# Nanobody replacements at the surface of a DUF4224 domain

A tryptophan in one of the target's helices is the most distinctive residue of the site examined here, which also includes leucines, lysines and an asparagine. The target was a DUF4224 domain-containing protein from Thiomicrorhabdus sp., and the binder was a nanobody. All structures were modelled, and every effect on binding came from a calculation, not an experiment.

Target sequence: MEGLISFALLKKWLGYENKAAVVRWLNDKGISYEIGRNGEPITTKEAINKRLLGEQADEQEFEFEM

Starting nanobody: QVQLVESGGALVQPGGSLRLSCAASGFTLNNYVVRWYRQAPGKEREWVAGMIMVLNMSSYEDSVKGRFTISRDDARNTVYLQMNSLKPEDTAVYYCNVDRRRDYWGQGTQVTVSS

A model of the two together, with the target as the first chain:
Amino acid sequence: MEGLISFALLKKWLGYENKAAVVRWLNDKGISYEIGRNGEPITTKEAINKRLLGEQADEQEFEFEM
Amino acid sequence: QVQLVESGGALVQPGGSLRLSCAASGFTLNNYVVRWYRQAPGKEREWVAGMIMVLNMSSYEDSVKGRFTISRDDARNTVYLQMNSLKPEDTAVYYCNVDRRRDYWGQGTQVTVSS
Repeated sequence: MEGLISFALLKKWLGYENKAAVVRWLNDKGISYEIGRNGEPITTKEAINKRLLGEQADEQEFEFEM
Repeated sequence: QVQLVESGGALVQPGGSLRLSCAASGFTLNNYVVRWYRQAPGKEREWVAGMIMVLNMSSYEDSVKGRFTISRDDARNTVYLQMNSLKPEDTAVYYCNVDRRRDYWGQGTQVTVSS
């Protein structure tokens, strides 16, 4: 699959200990992901690149969150 | 303590080259996203280029593609921005930003491209 990024890699990279922390990080960064059959998040190199690199990487919109 | 220091900014003639450095201490860059930004006088800070170190993936803003290249030296805990074919429009303070769980900024280095 085109550049899948596993929960195990995300955990090792980010230094988090559990799924909830990794998912929160993905949400905070706005990175798209799927939840696999085992409840583990999976994403792609493309999804990560789109949010962490690019002209919109630091673009801010002022929003109220509930 | 975490520290992030840019260097290499200078005055150069159009068409010249410079290499900027972003050196880190207190943490290892190879687990970070490293970004270069620049801010010209009277303008908003803009993204220039970046590298997701753990994935070895780089991207560039359109106006610098083919002229600027990010590289890394993990032994020196440093990321570089090689800037070739410099134009007066590249004049700005260049900032290094690093990110993983939270981000950090350097103080910037001045690049001036002028005859």

Numbering runs sequentially along each chain, and "position" always refers to the nanobody. Each mutant was compared with the parent sequence, the best design up to that point.

In the starting model, the nanobody's CDR2 loop lay against target W13 and a stretch running from K45 to L53. CDR3 reached target L14, Y16, W25 and K29, while CDR1 touched W13 and L52.

## 1. Positions 54 and 55

Replacing V with P at position 54 and L with V at position 55 greatly reduced predicted binding. These CDR2 residues had rested against target W13 and I48, respectively, and the mutant could not be placed reliably. Proline may have strained the loop, or valine may have been too short.

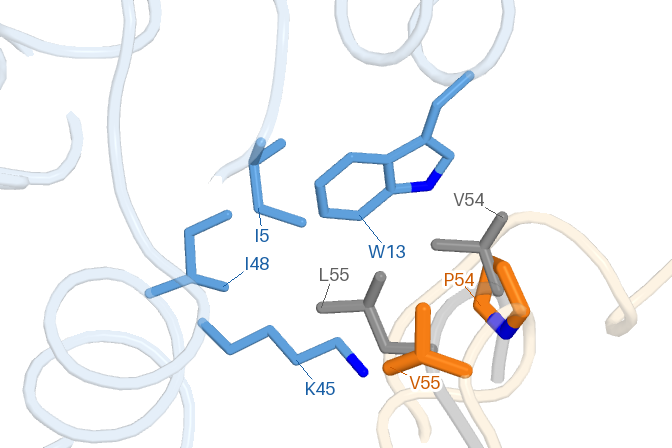
V to P at position 54 and L to V at 55, overlaid on the parent pose near target W13 and I48, with old side chains gray, new ones orange and target residues blue. These views use one predicted model apiece and draw its polar contacts as dashes; some don't hold up in repeat predictions, and the text doesn't count them.

## 2. Positions 57 and 100

M to Q at position 57, with R to L at position 100, left predicted binding essentially unchanged, and the parent was kept. In CDR2, glutamine lost methionine's contact with target K45 but hydrogen-bonded to N49. In CDR3, leucine exchanged arginine's hydrogen bonds to the backbone of target W13 and L14 for nonpolar contact with both. Gains and losses may have cancelled.

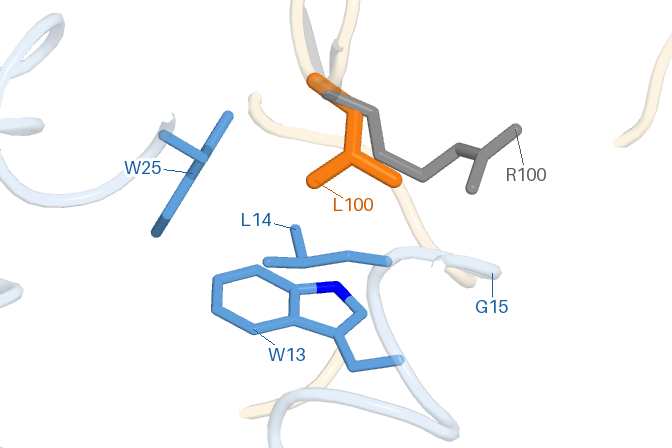
R to L at position 100, beside target W13, L14 and W25.

## 3. Positions 54 and 103

V to A at position 54 and D to N at position 103 were together predicted to be harmful. No dependable pose emerged. Alanine offered target W13 less surface than valine, a plausible cost, whereas the CDR3 aspartate had made no consistent contact.

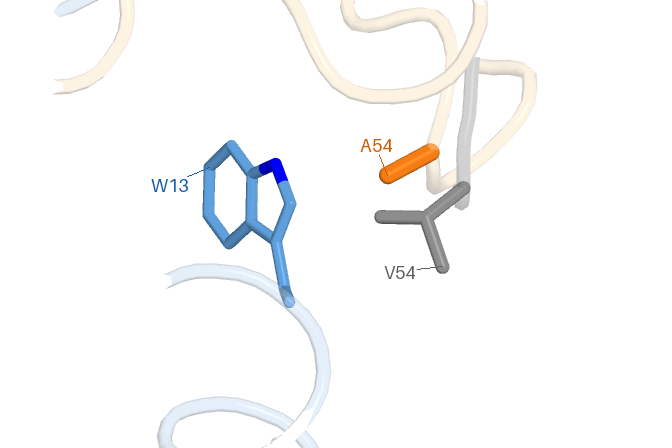
V to A at position 54, beside target W13.

## 4. Position 57

On its own, M to Q at position 57 sharply reduced predicted binding. Methionine had lain against target K45 and N49, and without it the pose became uncertain. Since mutant 2 had tolerated this glutamine, its leucine at position 100 apparently compensated.

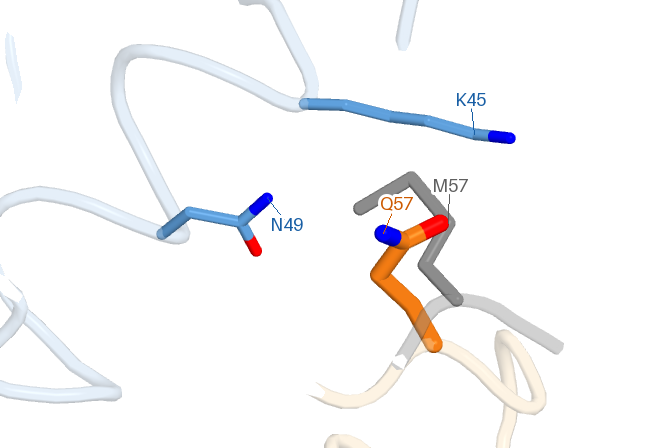
M to Q at position 57, near target K45 and N49.

## 5. Positions 50 and 55

The pairing of G to A at position 50 with L to K at position 55 was predicted to be very harmful. The complex was poorly defined. Glycine had only grazed target L53, but may have left little room for a side chain. Lysine put a positive charge where leucine had met target I48, near K45.

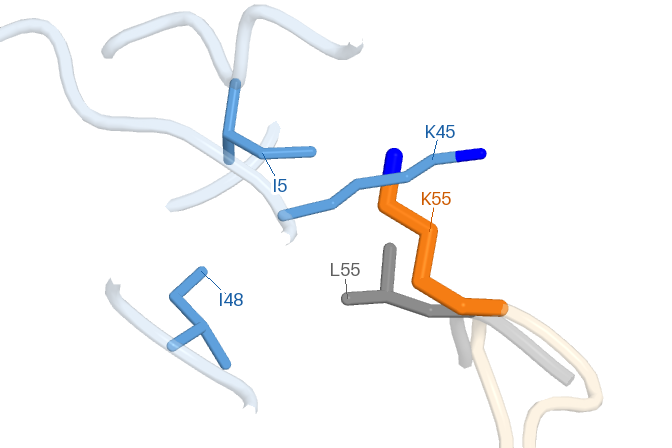
L to K at position 55, overlaid on the parent pose near target K45 and I48.

## 6. Positions 31, 52 and 99

With N to D at position 31, I to Y at position 52 and D to R at position 99, predicted binding was severely reduced. No convincing arrangement was found. Position 31 had bonded to target W13 through its backbone, and the isoleucine had nestled among W13, I48, L52 and L53. Tyrosine may have crowded that patch, while arginine reversed the charge that had formed a salt bridge with target K29.

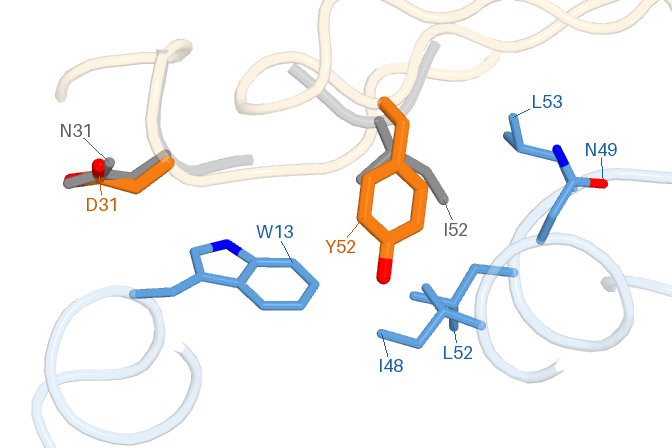
I to Y at position 52 and N to D at 31, overlaid on the parent pose near target W13, I48, L52 and L53.

## 7. Positions 54 and 99

Combining V to A at position 54 with D to F at position 99 reduced predicted binding by a wide margin. The mutant had no trustworthy pose. It shortened the side chain facing target W13 and removed the charge partnering K29, and either could have contributed.

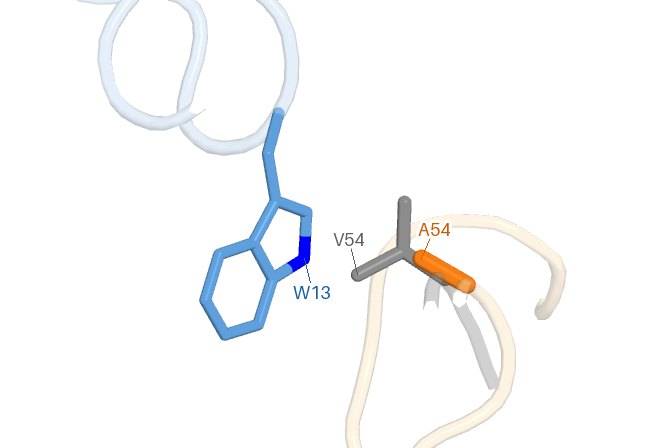
V to A at position 54, overlaid on the parent pose beside target W13.

## 8. Positions 30, 54 and 58

N to S at position 30, V to A at position 54 and S to T at position 58 were jointly predicted to be harmful. Alanine still touched target W13, position 30 still lacked a regular partner, and position 58 still skimmed L53. The nanobody's framework W47 lost contact with target E55, but these small differences did not clearly explain the result.

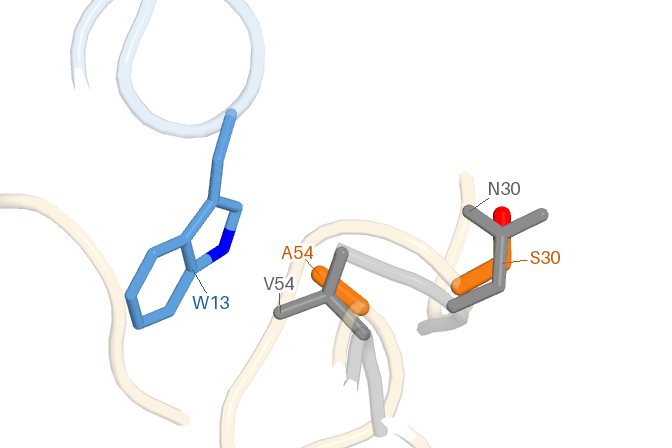
V to A at position 54 and N to S at 30, with target W13.

## 9. Positions 51 and 99

Predicted binding was greatly reduced by M to I at position 51 together with D to E at position 99. The model settled on no reliable complex. Glutamate kept the negative charge, so its extra length may have suited target K29 poorly. Alternatively, isoleucine may have disturbed CDR2, although methionine had scarcely reached target L53.

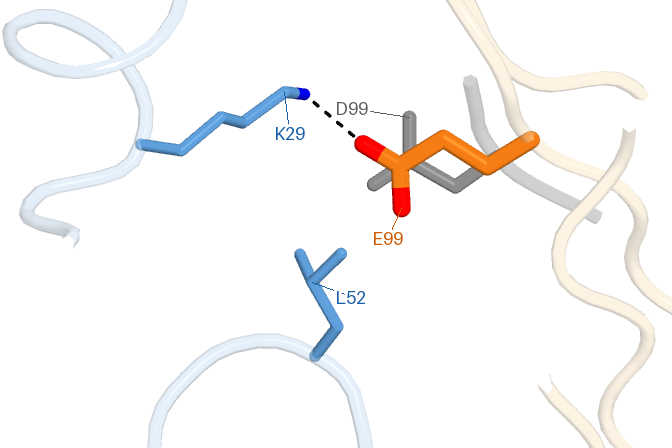
D to E at position 99, near target K29 and L52.

## 10. Position 99

The single replacement of D with S at position 99 was predicted to be highly harmful. Neutral serine could not reproduce the salt bridge to target K29, and the pose became unreliable. This isolated the aspartate's importance and suggested that the charge pair helped anchor CDR3.

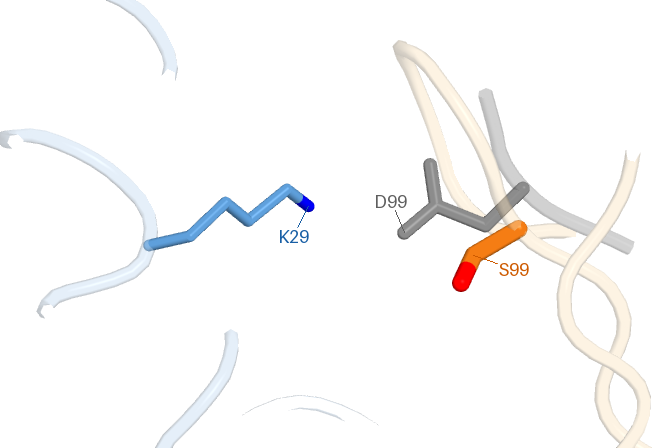
D to S at position 99, near target K29.

## 11. Position 31

N to R at position 31 reduced predicted binding. Asparagine had hydrogen-bonded to target W13 through its backbone, which arginine could in principle also do. The mutant's placement was uncertain, and the contacts offered no explanation.

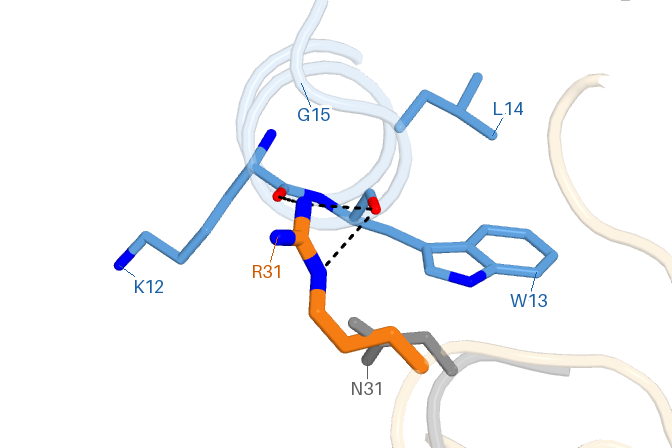
N to R at position 31, near target K12, W13 and L14.

## 12. Positions 55 and 100

L to W at position 55, with R to L at position 100, improved predicted binding, and this mutant became the parent sequence. Where the old leucine had met only target I48, tryptophan spanned W13, K45 and I48 and hydrogen-bonded to N49. The new CDR3 leucine lay against target W13 and L14 and kept the backbone bond to W25.

Nearby, the nanobody's I52 moved from target I48 to N49, and its M57 left K45 and N49. Broader coverage around W13 probably helped, although neither replacement was tested alone on this parent.

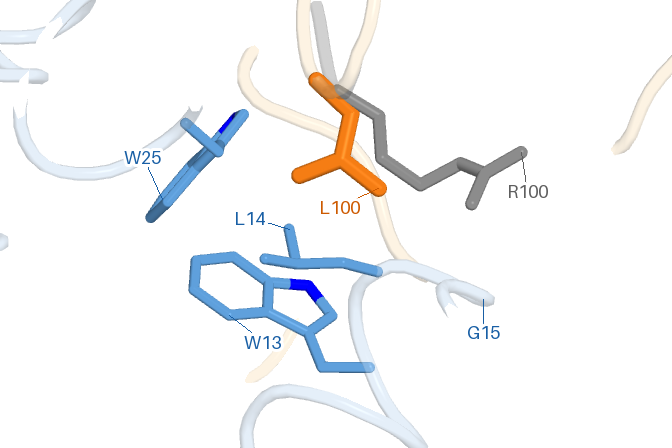
R to L at position 100, beside target W13, L14 and W25.

## 13. Positions 50, 52 and 55

G to M at position 50, I to L at position 52 and W to Q at position 55 together reduced predicted binding drastically. No credible pose remained. Glutamine lacked the broad ring that had covered target W13, K45 and I48, while the other replacements altered bulk and shape beside L53.

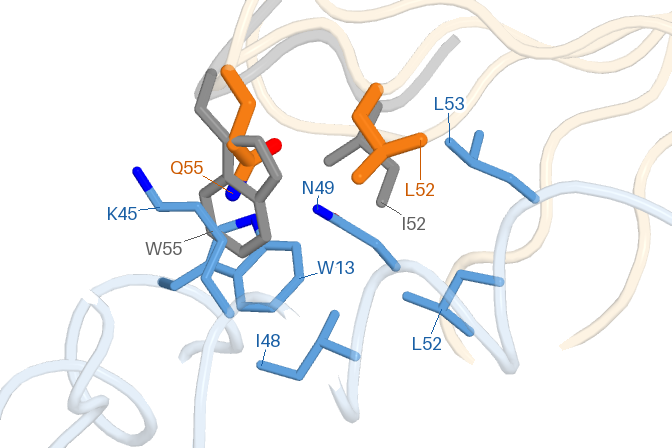
W to Q at position 55 and I to L at 52, overlaid on the parent pose near target W13, I48, N49 and L53.

## 14. Position 57

M to Q at position 57 was predicted to be helpful on this parent and was carried forward. Methionine had been touching target L53, whereas glutamine lay against the polar N49. The contrast with mutant 4 showed a dependence on context. With the nanobody's W55 now covering target K45, methionine may have become dispensable.

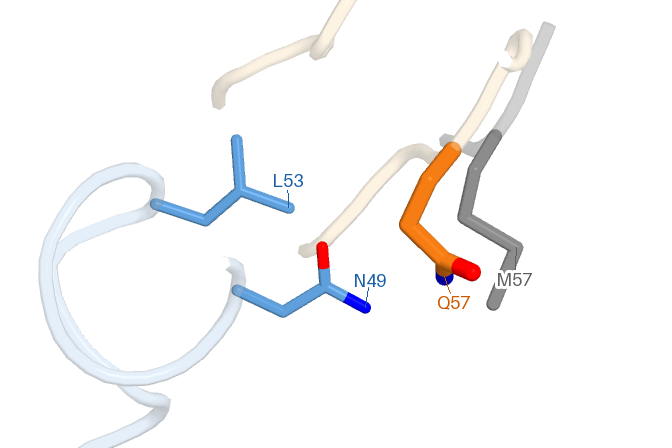
M to Q at position 57, near target N49 and L53.

## 15. Positions 50, 54 and 101

A mutant with G to L at position 50, V to I at position 54 and R to K at position 101 had much reduced predicted binding. Its orientation could not be established. Valine had contacted target W13, and the CDR3 arginine had contacted Y16. Their replacements were conservative, making leucine's added bulk near target L53 a reasonable but unproven suspect.

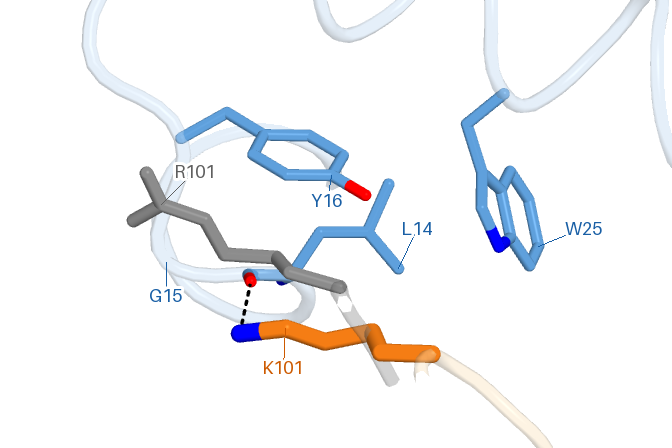
R to K at position 101, near target L14, Y16 and W25.

## 16. Positions 31, 51 and 54

Predicted binding was improved by N to R at position 31, M to L at position 51 and V to T at position 54, and all were retained. Arginine kept the existing backbone bond to target W13 and added a hydrogen bond to that residue's backbone. Threonine, similar in shape to valine, preserved contact with W13 and also hydrogen-bonded to it. Position 51 remained marginal to target L53.

The pose shifted, and the nanobody's W55 lost a contact with target I5. The new bonds may explain the gain, but arginine alone had been unfavorable in mutant 11, and no replacement could be credited separately.

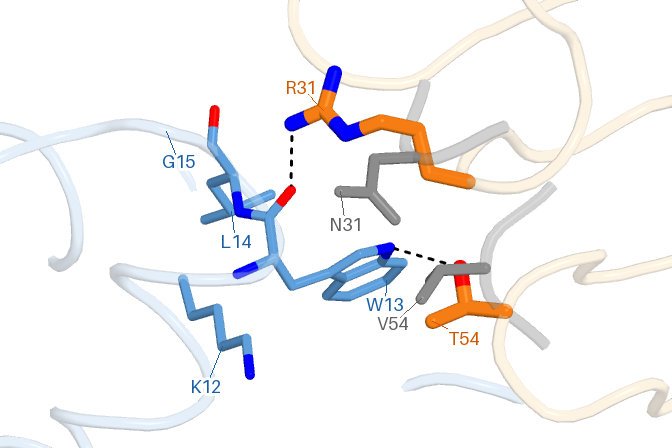
N to R at position 31 and V to T at 54, near target K12, W13 and L14.

## 17. Positions 31 and 59

R to L at position 31 and S to D at position 59 were predicted to be harmless but brought no gain, so the parent stood. Leucine kept the bond made by its own backbone and traded arginine's additional hydrogen bond for nonpolar contact with target W13. In CDR2, aspartate touched target L53 as serine had. Arginine therefore seemed replaceable.

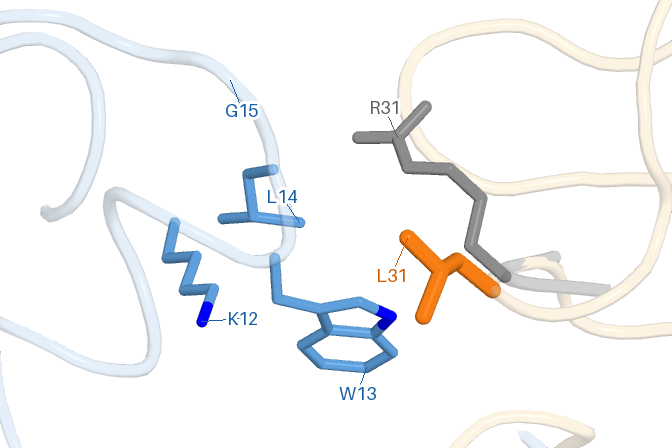
R to L at position 31, near target K12, W13 and L14.

## 18. Positions 59 and 99

S to G at position 59, with D to Q at position 99, strongly reduced predicted binding. Glycine nearly lost serine's contact with target L53, and glutamine only brushed K29, L52 and Q56. The nanobody's R35 gained contact with target L52, but the missing salt bridge probably mattered more, consistent with mutant 10.

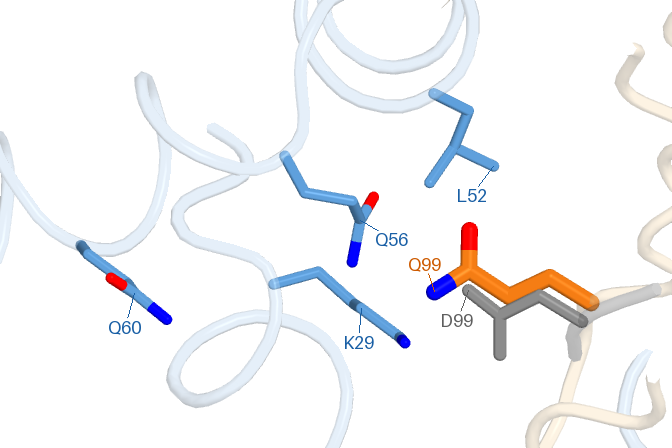
D to Q at position 99, near target K29, L52 and Q56.

## 19. Positions 52 and 100

I to Y at position 52 and L to M at position 100 were predicted to be very harmful in combination. The pose was again doubtful. Tyrosine may have been too large for isoleucine's place against target N49 and L53, and flexible methionine may have fitted W13 and L14 less well than leucine.

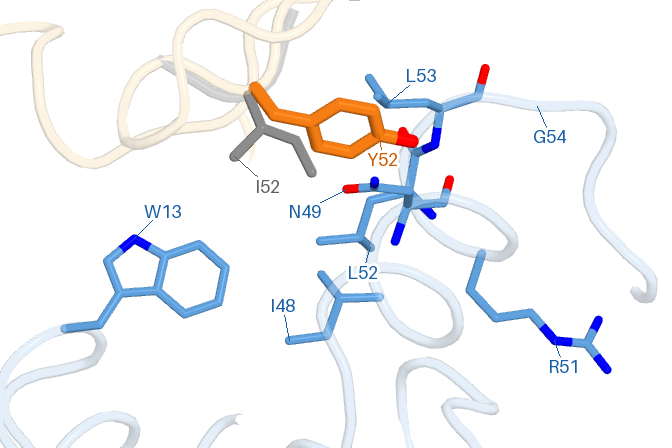
I to Y at position 52, overlaid on the parent pose near target N49, L52 and L53.

## The resulting design

Mutant 16 was the best design, with a confidently modelled interface and predicted binding greatly improved over the start. It carried the replacement residues R31, L51, T54, W55, Q57 and L100.

Final nanobody: QVQLVESGGALVQPGGSLRLSCAASGFTLNRYVVRWYRQAPGKEREWVAGLIMTWNQSSYEDSVKGRFTISRDDARNTVYLQMNSLKPEDTAVYYCNVDLRRDYWGQGTQVTVSS

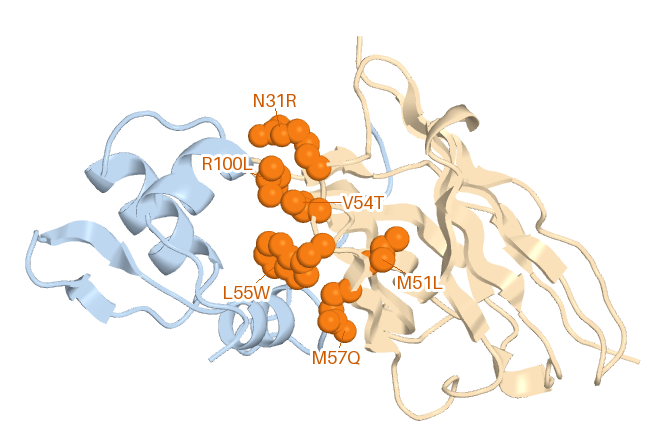
The final complex, with the target pale blue, the nanobody pale orange and side chains differing from the start as orange spheres.

## What the predictions favor

The predictions favored surrounding target W13 with a large aromatic at position 55, a leucine at 100 and a small hydrogen-bonding threonine at 54, although these were adopted in combinations. Position 31 bonded to W13 through its backbone and accepted arginine or leucine in the later designs. Glutamine at 57 suited target N49, but was favored only with W55 and L100 in place.

Aspartate at position 99, paired with target K29, was the clearest requirement, since every mutant lacking it fared much worse. Around target L52 and L53, the models retained the nanobody's V33, R35, W47, I52 and S59. Its R101 met target Y16, and its framework Y95 and W105 met F64 and F62, respectively.

The predictions argued most directly against removing the aspartate. More tentatively, because other replacements accompanied them, they discouraged adding a side chain at position 50, replacing isoleucine at 52, or putting alanine or proline at 54.